How can a small protein hold on to a surface that is part exposed backbone and part greasy helix? This site, on an enoyl-CoA hydratase-related protein from Pseudomonadota, offers strand edges that need hydrogen-bond partners and nonpolar side chains that need cover, with polar and charged groups scattered among them.

The target sequence is: VSARNAVFVMAYSNVALSPDGGGSWSLAQALPRQIATEILMCGDRMNAERLHTLGLINRIAEPGQVLDTALALAEQLNARAPNVLASIKDLLAEAPHNSLTQHLGHERDHFVKNLHHANGGAGITAFLEKRTPRYE

The starting minibinder, 67 residues long, is: SKPYIVVFDPDKTIAELADRVDAANKRAADNGIEIVYVGPEDDDDDEYFASVELDDGFTFNFLLGRQ

Folding the sequences together gives this model.
Amino acid sequence: VSARNAVFVMAYSNVALSPDGGGSWSLAQALPRQIATEILMCGDRMNAERLHTLGLINRIAEPGQVLDTALALAEQLNARAPNVLASIKDLLAEAPHNSLTQHLGHERDHFVKNLHHANGGAGITAFLEKRTPRYE
Amino acid sequence: SKPYIVVFDPDKTIAELADRVDAANKRAADNGIEIVYVGPEDDDDDEYFASVELDDGFTFNFLLGRQ
């Protein structure tokens, strides 16, 4: 979540440095190569709207509403099954390093684990009973 | 690993929001969510160096400022 008035600069090339901390790897994974190249080579000022259009930011909020917007998103996630959210995050993080066959194995392992979790099926049961689910 | 929400607000210092961020993280801790605030240390900074460390060990380093 970013304030609308935030400005971002990948400033490495502006001071004759190359990226560190995995910045070039992360941008290459997240963006078309020509866009990641421009960001790193030109070092231009980028507004929050630009980053949102590129898919690097999920939400833009007005100044003074940024933390409240983040809390609303946190509350939405808090209503979900924590074991499932953890699995989704882990699966997405490892996907760039896996072949499809390897990743299908990891998906199966997470699916079976979550199916046998205490939260397994609680959402479907709550839906059929027309109530809000509660997860552990 | 737990979900996290990264917040970029150039108009609020870390000190100004520390209690709200700590309270939000205490509320979120029961559900395994973390809020990571990225903002200036001082009111007077027009642009400041920002570093965001993600769970995968990746670090983003950039200048954060306001329009």

All structures and outcomes described here are computed rather than measured, and real binding may differ.

At the start, the binder's first strand pairs with the backbone of target Val1 and Ala3, its fourth strand pairs with target Val7, Val9 and Gly21, and its first helix lies against target Leu67 and Leu71. Each candidate makes one or more replacements in the running best, initially this starting binder.

Q: What happens with Asp11Phe/Asp56Ile, which puts nonpolar residues into two binder loops?

A: The candidate ranks worse, and the starting design stays. Binder Asp11 hydrogen-bonds to target Asn5, while binder Asp56 only grazes target Ala93. The candidate cannot be placed reliably on the target, so its contacts are unknown. Losing a hydrogen bond and making the loops greasier are both plausible costs.

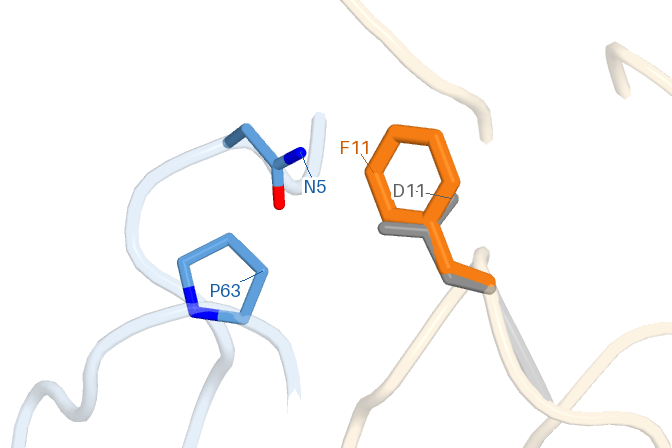
Asp11Phe is shown near target Asn5 and Pro63, with the old side chain gray, the new one orange and target residues blue. Here and below, any dashes link polar atoms that lie close in one sampled model; the text counts only contacts that most of the models share.

Q: How does Ile5Trp/Arg66Leu, in the first and fourth strands, fare?

A: It is predicted to be strongly deleterious and is dropped. Binder Ile5 rests against target Ala70, Leu73 and Ala74, whereas binder Arg66 has only glancing contacts. Again the modelled placement is too uncertain to read. Tryptophan may be too large for that helical surface, but its effect cannot be separated from that of Arg66Leu.

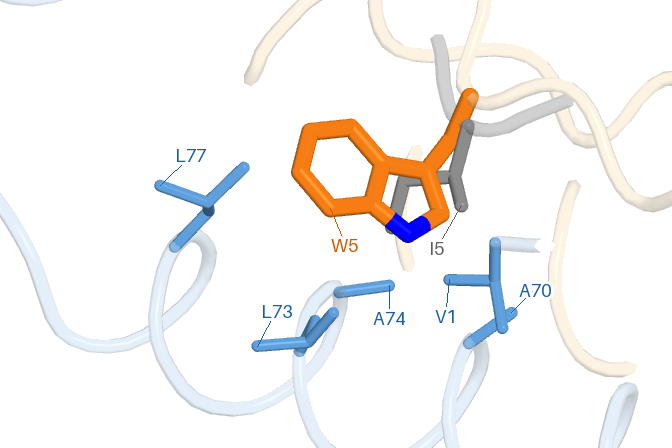
Ile5Trp is shown with target Val1, Ala70, Leu73, Ala74 and Leu77.

Q: What does Leu17Ala do in the binder's first helix?

A: Predicted binding is improved, and this becomes the running best. Neither side chain keeps steady contact with the target. Elsewhere, binder Arg27 gains a salt bridge to target Glu75, while binder Ile35 and Asp55 stop packing against target Leu71 and Lys89, respectively. The helix may settle differently, but direct contacts do not explain the gain.

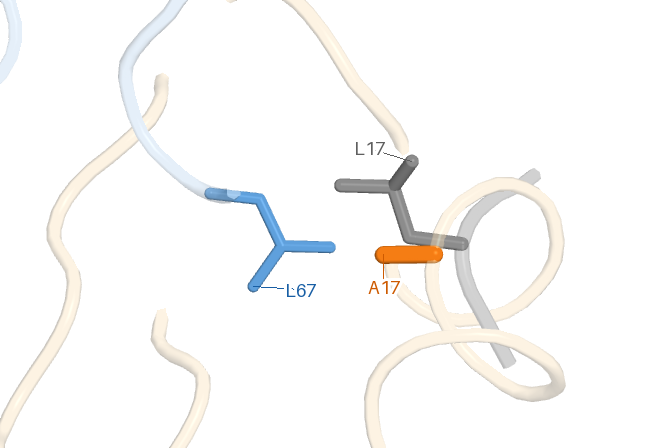
Leu17Ala is shown with target Leu67.

Q: What follows from Pro3Ile, at the beginning of the first strand?

A: The candidate outperforms the running best in silico and is carried forward. Isoleucine touches target Leu85, as proline does. Nearby packing shifts: binder Ile5 reaches target Leu77 and binder Val7 reaches target Ala70, though binder Val21 leaves target Leu67. Isoleucine favors strand geometry, so it may seat this segment better while preserving a nonpolar contact.

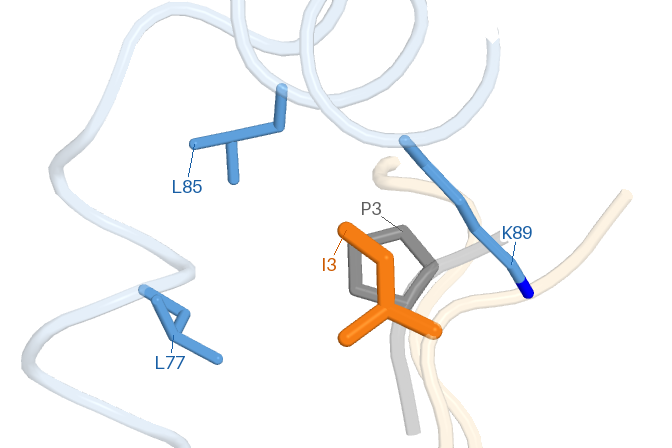
Pro3Ile is shown with target Leu77, Leu85 and Lys89.

Q: And Ile3Arg, at the same position?

A: It ranks far worse, so isoleucine stays. Arginine still meets target Leu85 but also lies against target Lys89, and the contacts just gained by binder Ile5 and Val7 disappear. A positive charge probably sits poorly between a leucine and a lysine, a difficulty neither proline nor isoleucine faces.

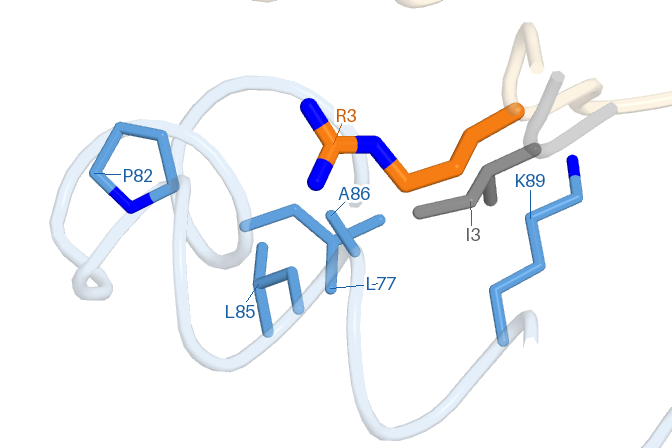
Ile3Arg is shown with target Leu77, Pro82, Leu85, Ala86 and Lys89.

Q: What is the effect of Phe58Arg/Leu63Ile, both in the fourth strand?

A: The pair is predicted to stabilize the complex, and both replacements are kept. Binder Phe58 covers target Gly22, Trp25 and Ser26; arginine retains only Trp25. Binder Ile63 preserves leucine's backbone hydrogen bond and packing with target Val9, but here lacks its contact with target Ala11. Arginine can lie favorably against an aromatic ring, and isoleucine suits a strand, so either could contribute.

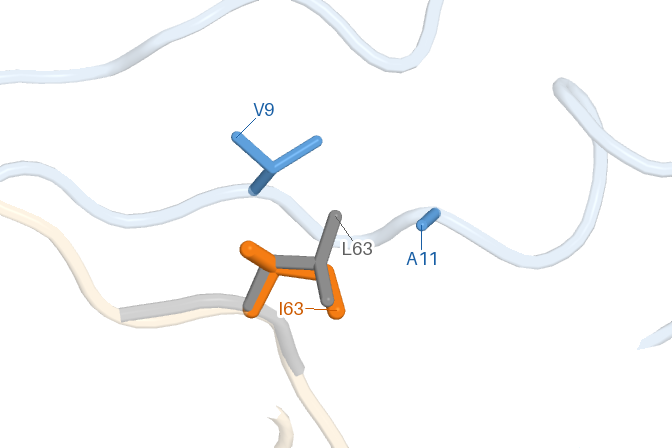
Leu63Ile is shown with target Val9 and Ala11.

Q: How does Val6Ile/Pro10Val/Ala28Ser, spanning a strand, a loop and a helix, compare?

A: It ranks better and becomes the running best. Binder Ile6 keeps the backbone bond to target Val1, and binder Val10 keeps proline's contacts with target Asn5 and Ala6. Binder Ser28 hydrogen-bonds to target Asn78, which alanine merely brushes. Binder Lys12 also gains packing with target Leu67, as does binder Thr59 with target Gly21. The new hydrogen bond is an appealing explanation, but no replacement is tested alone.

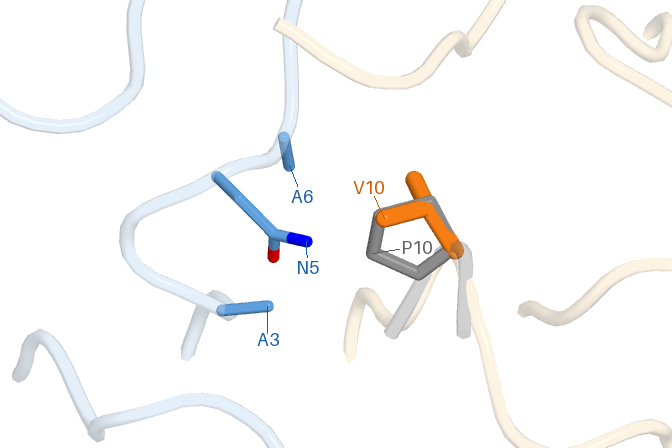
Pro10Val is shown with target Ala3, Asn5 and Ala6.

Q: What comes of exchanging positive residues in Lys2Arg/Arg20Lys?

A: Predicted binding is essentially unchanged, and the running best stands. In the binder's opening loop, position 2 still bonds through its backbone to target Lys89. On the helix, binder Lys20 reproduces arginine's salt bridge to target Asp68 and its packing against target Leu67 and Leu71. Either residue supplies a charge on a long hydrocarbon stem.

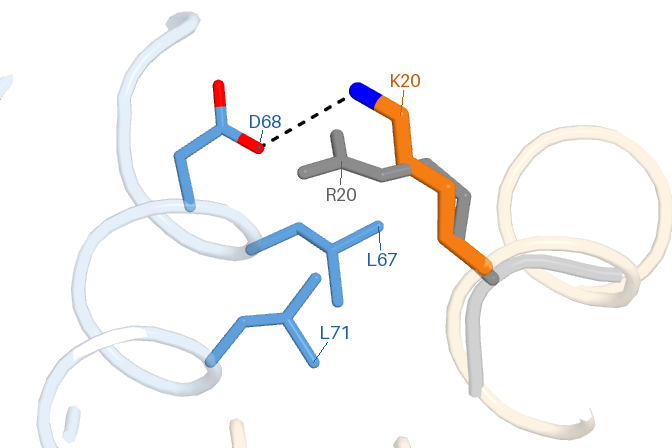
Arg20Lys is shown with target Leu67, Asp68 and Leu71.

Q: How does the fourth strand respond to Arg58Ile/Asn61Phe?

A: Predicted binding is sharply reduced, and neither replacement is kept. Binder Ile58 still touches target Trp25. Binder Asn61, however, hydrogen-bonds to target Tyr12 and Asp20, whereas phenylalanine simply presses against Asp20. Covering a carboxylate with a ring that cannot replace those bonds is probably costly, although Arg58Ile may share the blame.

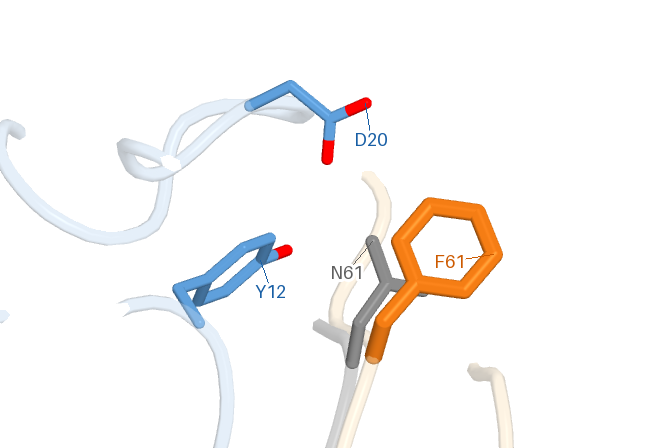
Asn61Phe is shown with target Tyr12 and Asp20.

Q: What does Asn31Glu do in the first helix?

A: It underperforms in silico and is set aside. Binder Asn31 hydrogen-bonds to target Asn78 and touches target Pro82. Glutamate lies against Asn78 without that bond and loses the proline contact, while binder Lys12 leaves target Leu67. The shorter, neutral amide seems the better match here.

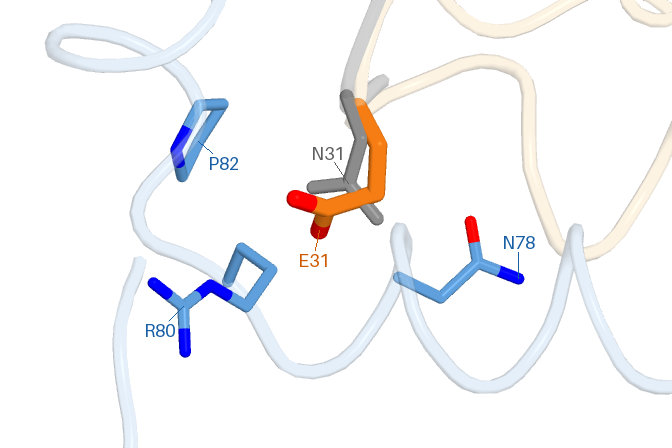
Asn31Glu is shown with target Asn78, Arg80 and Pro82.

Q: Where does Val7Tyr, in the first strand, rank?

A: It ranks far worse, so valine stays. Binder Val7 sits against target Ala70. Tyrosine also reaches target Val66 and Leu67, but binder Tyr37 loses its own contact with that leucine. The large ring may crowd an already fitted patch, so touching more of the target need not help.

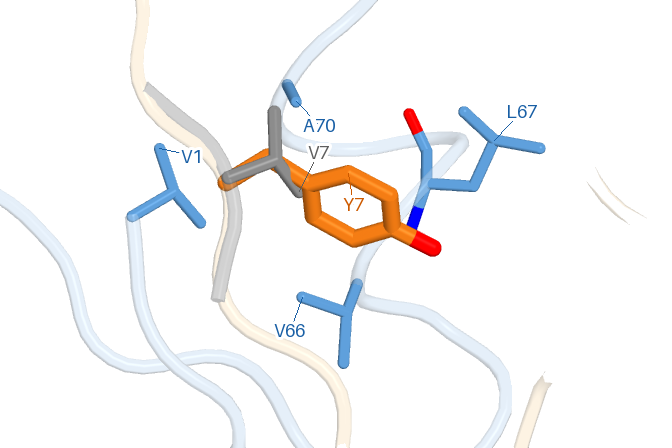
Val7Tyr is shown with target Val1, Val66, Leu67 and Ala70.

Q: What does Arg20Lys do on its own?

A: The replacement is predicted to be neutral, and arginine is retained. Lysine again pairs with target Asp68 and lies across target Leu67 and Leu71. This suggests that the earlier Lys2Arg/Arg20Lys result does not conceal large opposing effects.

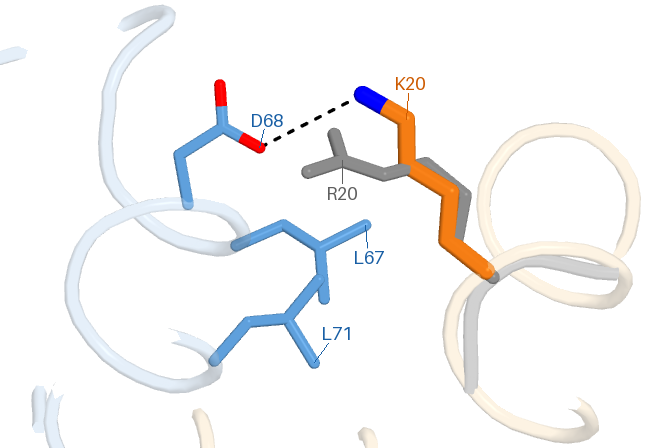
Arg20Lys is shown beside target Leu67, Asp68 and Leu71.

Q: What is the result of Ile6Tyr, in the first strand?

A: It is predicted to destabilize the complex greatly and is discarded. The backbone bond to target Val1 survives. Elsewhere, binder Thr59 loses its packing against target Gly21, while binder Asp55 gains a salt bridge to target Lys89 and binder Phe60 meets target Gly23. These shifts do not explain so large a penalty; tyrosine may disturb the binder's own packing in a way that valine and isoleucine do not.

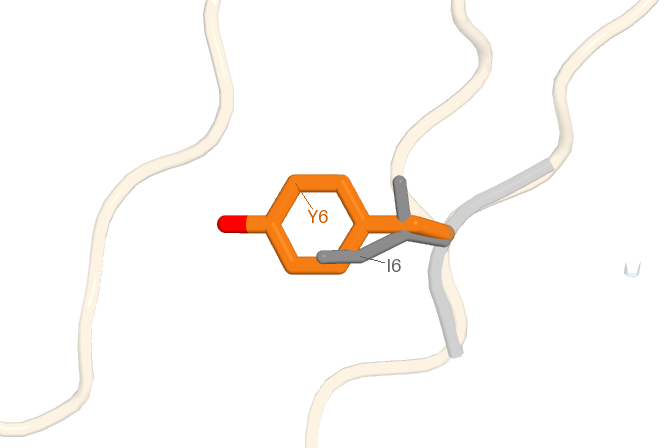
Ile6Tyr is shown with no target residue close enough to be drawn.

Q: How does Ile5Trp/Phe62Ile, in the first and fourth strands, perform?

A: It underperforms badly in silico, leaving the running best in place. Binder Trp5 keeps isoleucine's contacts with target Leu73, Ala74 and Leu77, adds target Val1 and hydrogen-bonds to the backbone of target Ala70. Binder Ile62 still touches target Phe8 and adds target Val9 and Met10. Both candidates carrying Trp5 fare poorly, which hints at excess bulk despite the added contacts, but neither isolates it.

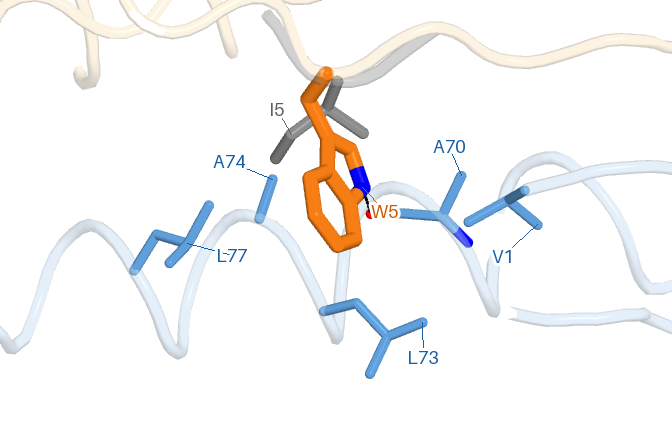
Ile5Trp is shown among target Val1, Ala70, Leu73, Ala74 and Leu77.

Q: What happens with Phe8Gln/Ala24Trp/Gly57Thr, in the first strand, first helix and fourth strand?

A: The combination is predicted to be highly deleterious and is not kept. Binder Gln8 preserves the backbone bonds to target Val1 and Ala3 and the contacts with target Ser2 and Phe8. Binder position 57 still only skims target Gly21. Where binder Ala24 grazes target Leu71, tryptophan spreads over target Leu71, Ala74, Glu75 and Asn78 and hydrogen-bonds to Glu75, but binder Ser28 loses its bond to target Asn78. Lost aromatic packing or crowding between the helices could be responsible.

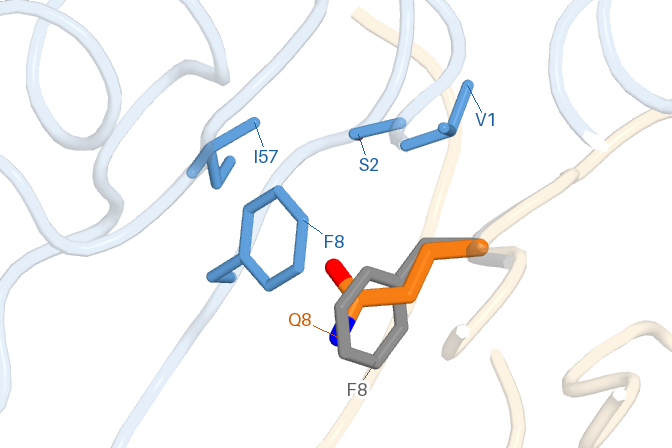
Phe8Gln is shown with target Val1, Ser2, Phe8 and Ile57.

Q: What does Asn61Phe/Ile63Leu do to the fourth strand?

A: Predicted binding is greatly reduced, and the running best holds. Binder Phe61 lies against target Tyr12, without asparagine's hydrogen bonds to that residue and target Asp20. Binder Leu63 keeps the backbone bond to target Val9, packing there instead of against target Ala11. Earlier running bests carry this leucine, and both Phe61 candidates rank far worse, so suspicion falls mainly on Asn61Phe.

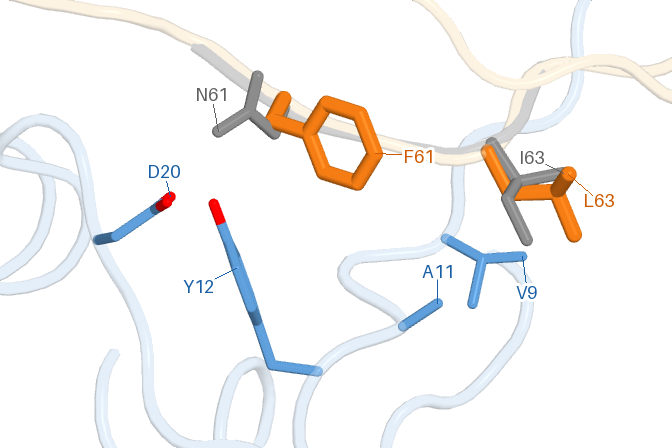
Ile63Leu and Asn61Phe are shown with target Val9, Ala11, Tyr12 and Asp20.

Q: How does Ile63Met, in the same strand, compare?

A: It ranks about the same, and isoleucine stays. Methionine keeps the backbone bond to target Val9 but loses the packing against target Ala11, and binder Arg66 loses its backbone bond to target Arg45. Strand pairing may matter more at this position than the exact nonpolar side chain.

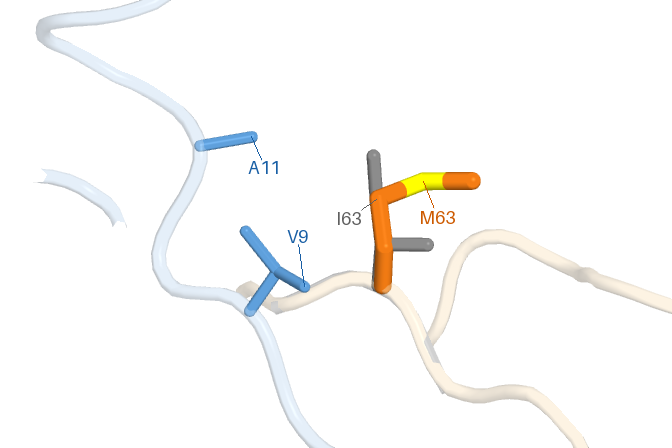
Ile63Met is shown with target Val9 and Ala11.

The best design overall carries Pro3Ile/Val6Ile/Pro10Val/Leu17Ala/Ala28Ser/Phe58Arg/Leu63Ile. It ranks far better than the start, and its interface is predicted with confidence.

Its sequence is: SKIYIIVFDVDKTIAEAADRVDAANKRSADNGIEIVYVGPEDDDDDEYFASVELDDGRTFNFILGRQ

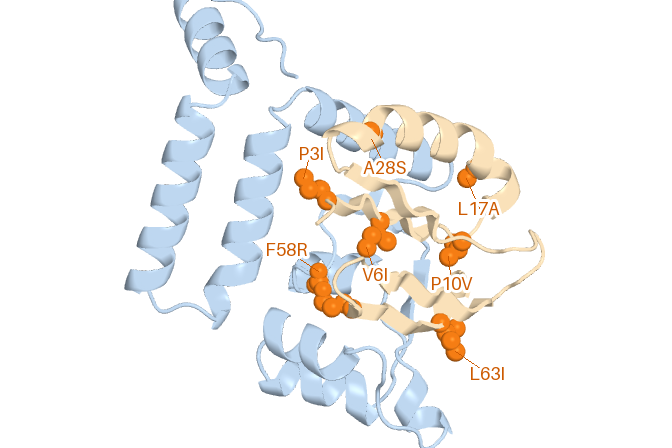
The whole final complex is shown with the target pale blue, the binder pale orange and side chains that differ from the start as orange spheres.

The predictions favor a binder built on backbone pairing, with its positions 6 and 8 bonded to target Val1 and Ala3, and its positions 59, 63, 65 and 67 bonded to target Gly21, Val9, Val7 and Asn5. Along the first strand they favor branched aliphatic side chains: Ile3 against target Leu85, Ile5 against target Leu73, Ala74 and Leu77, and Val7 against target Ala70. The best design also keeps its Phe8 and Phe62 against the target's Phe8, and its Arg58 against target Trp25. Isoleucine and methionine serve about equally at binder position 63.

Where the target is polar, the predictions favor matched partners: binder Asn61 for target Tyr12 and Asp20, binder Asn31 and possibly Ser28 for target Asn78, and arginine or lysine at binder position 20 for target Asp68. Alanine is preferred to leucine at binder position 17, even without a steady target contact. They disfavor arginine at binder position 3, glutamate at 31 and tyrosine at 6 or 7, and, on the evidence of combined replacements, tryptophan at 5 and phenylalanine at 61.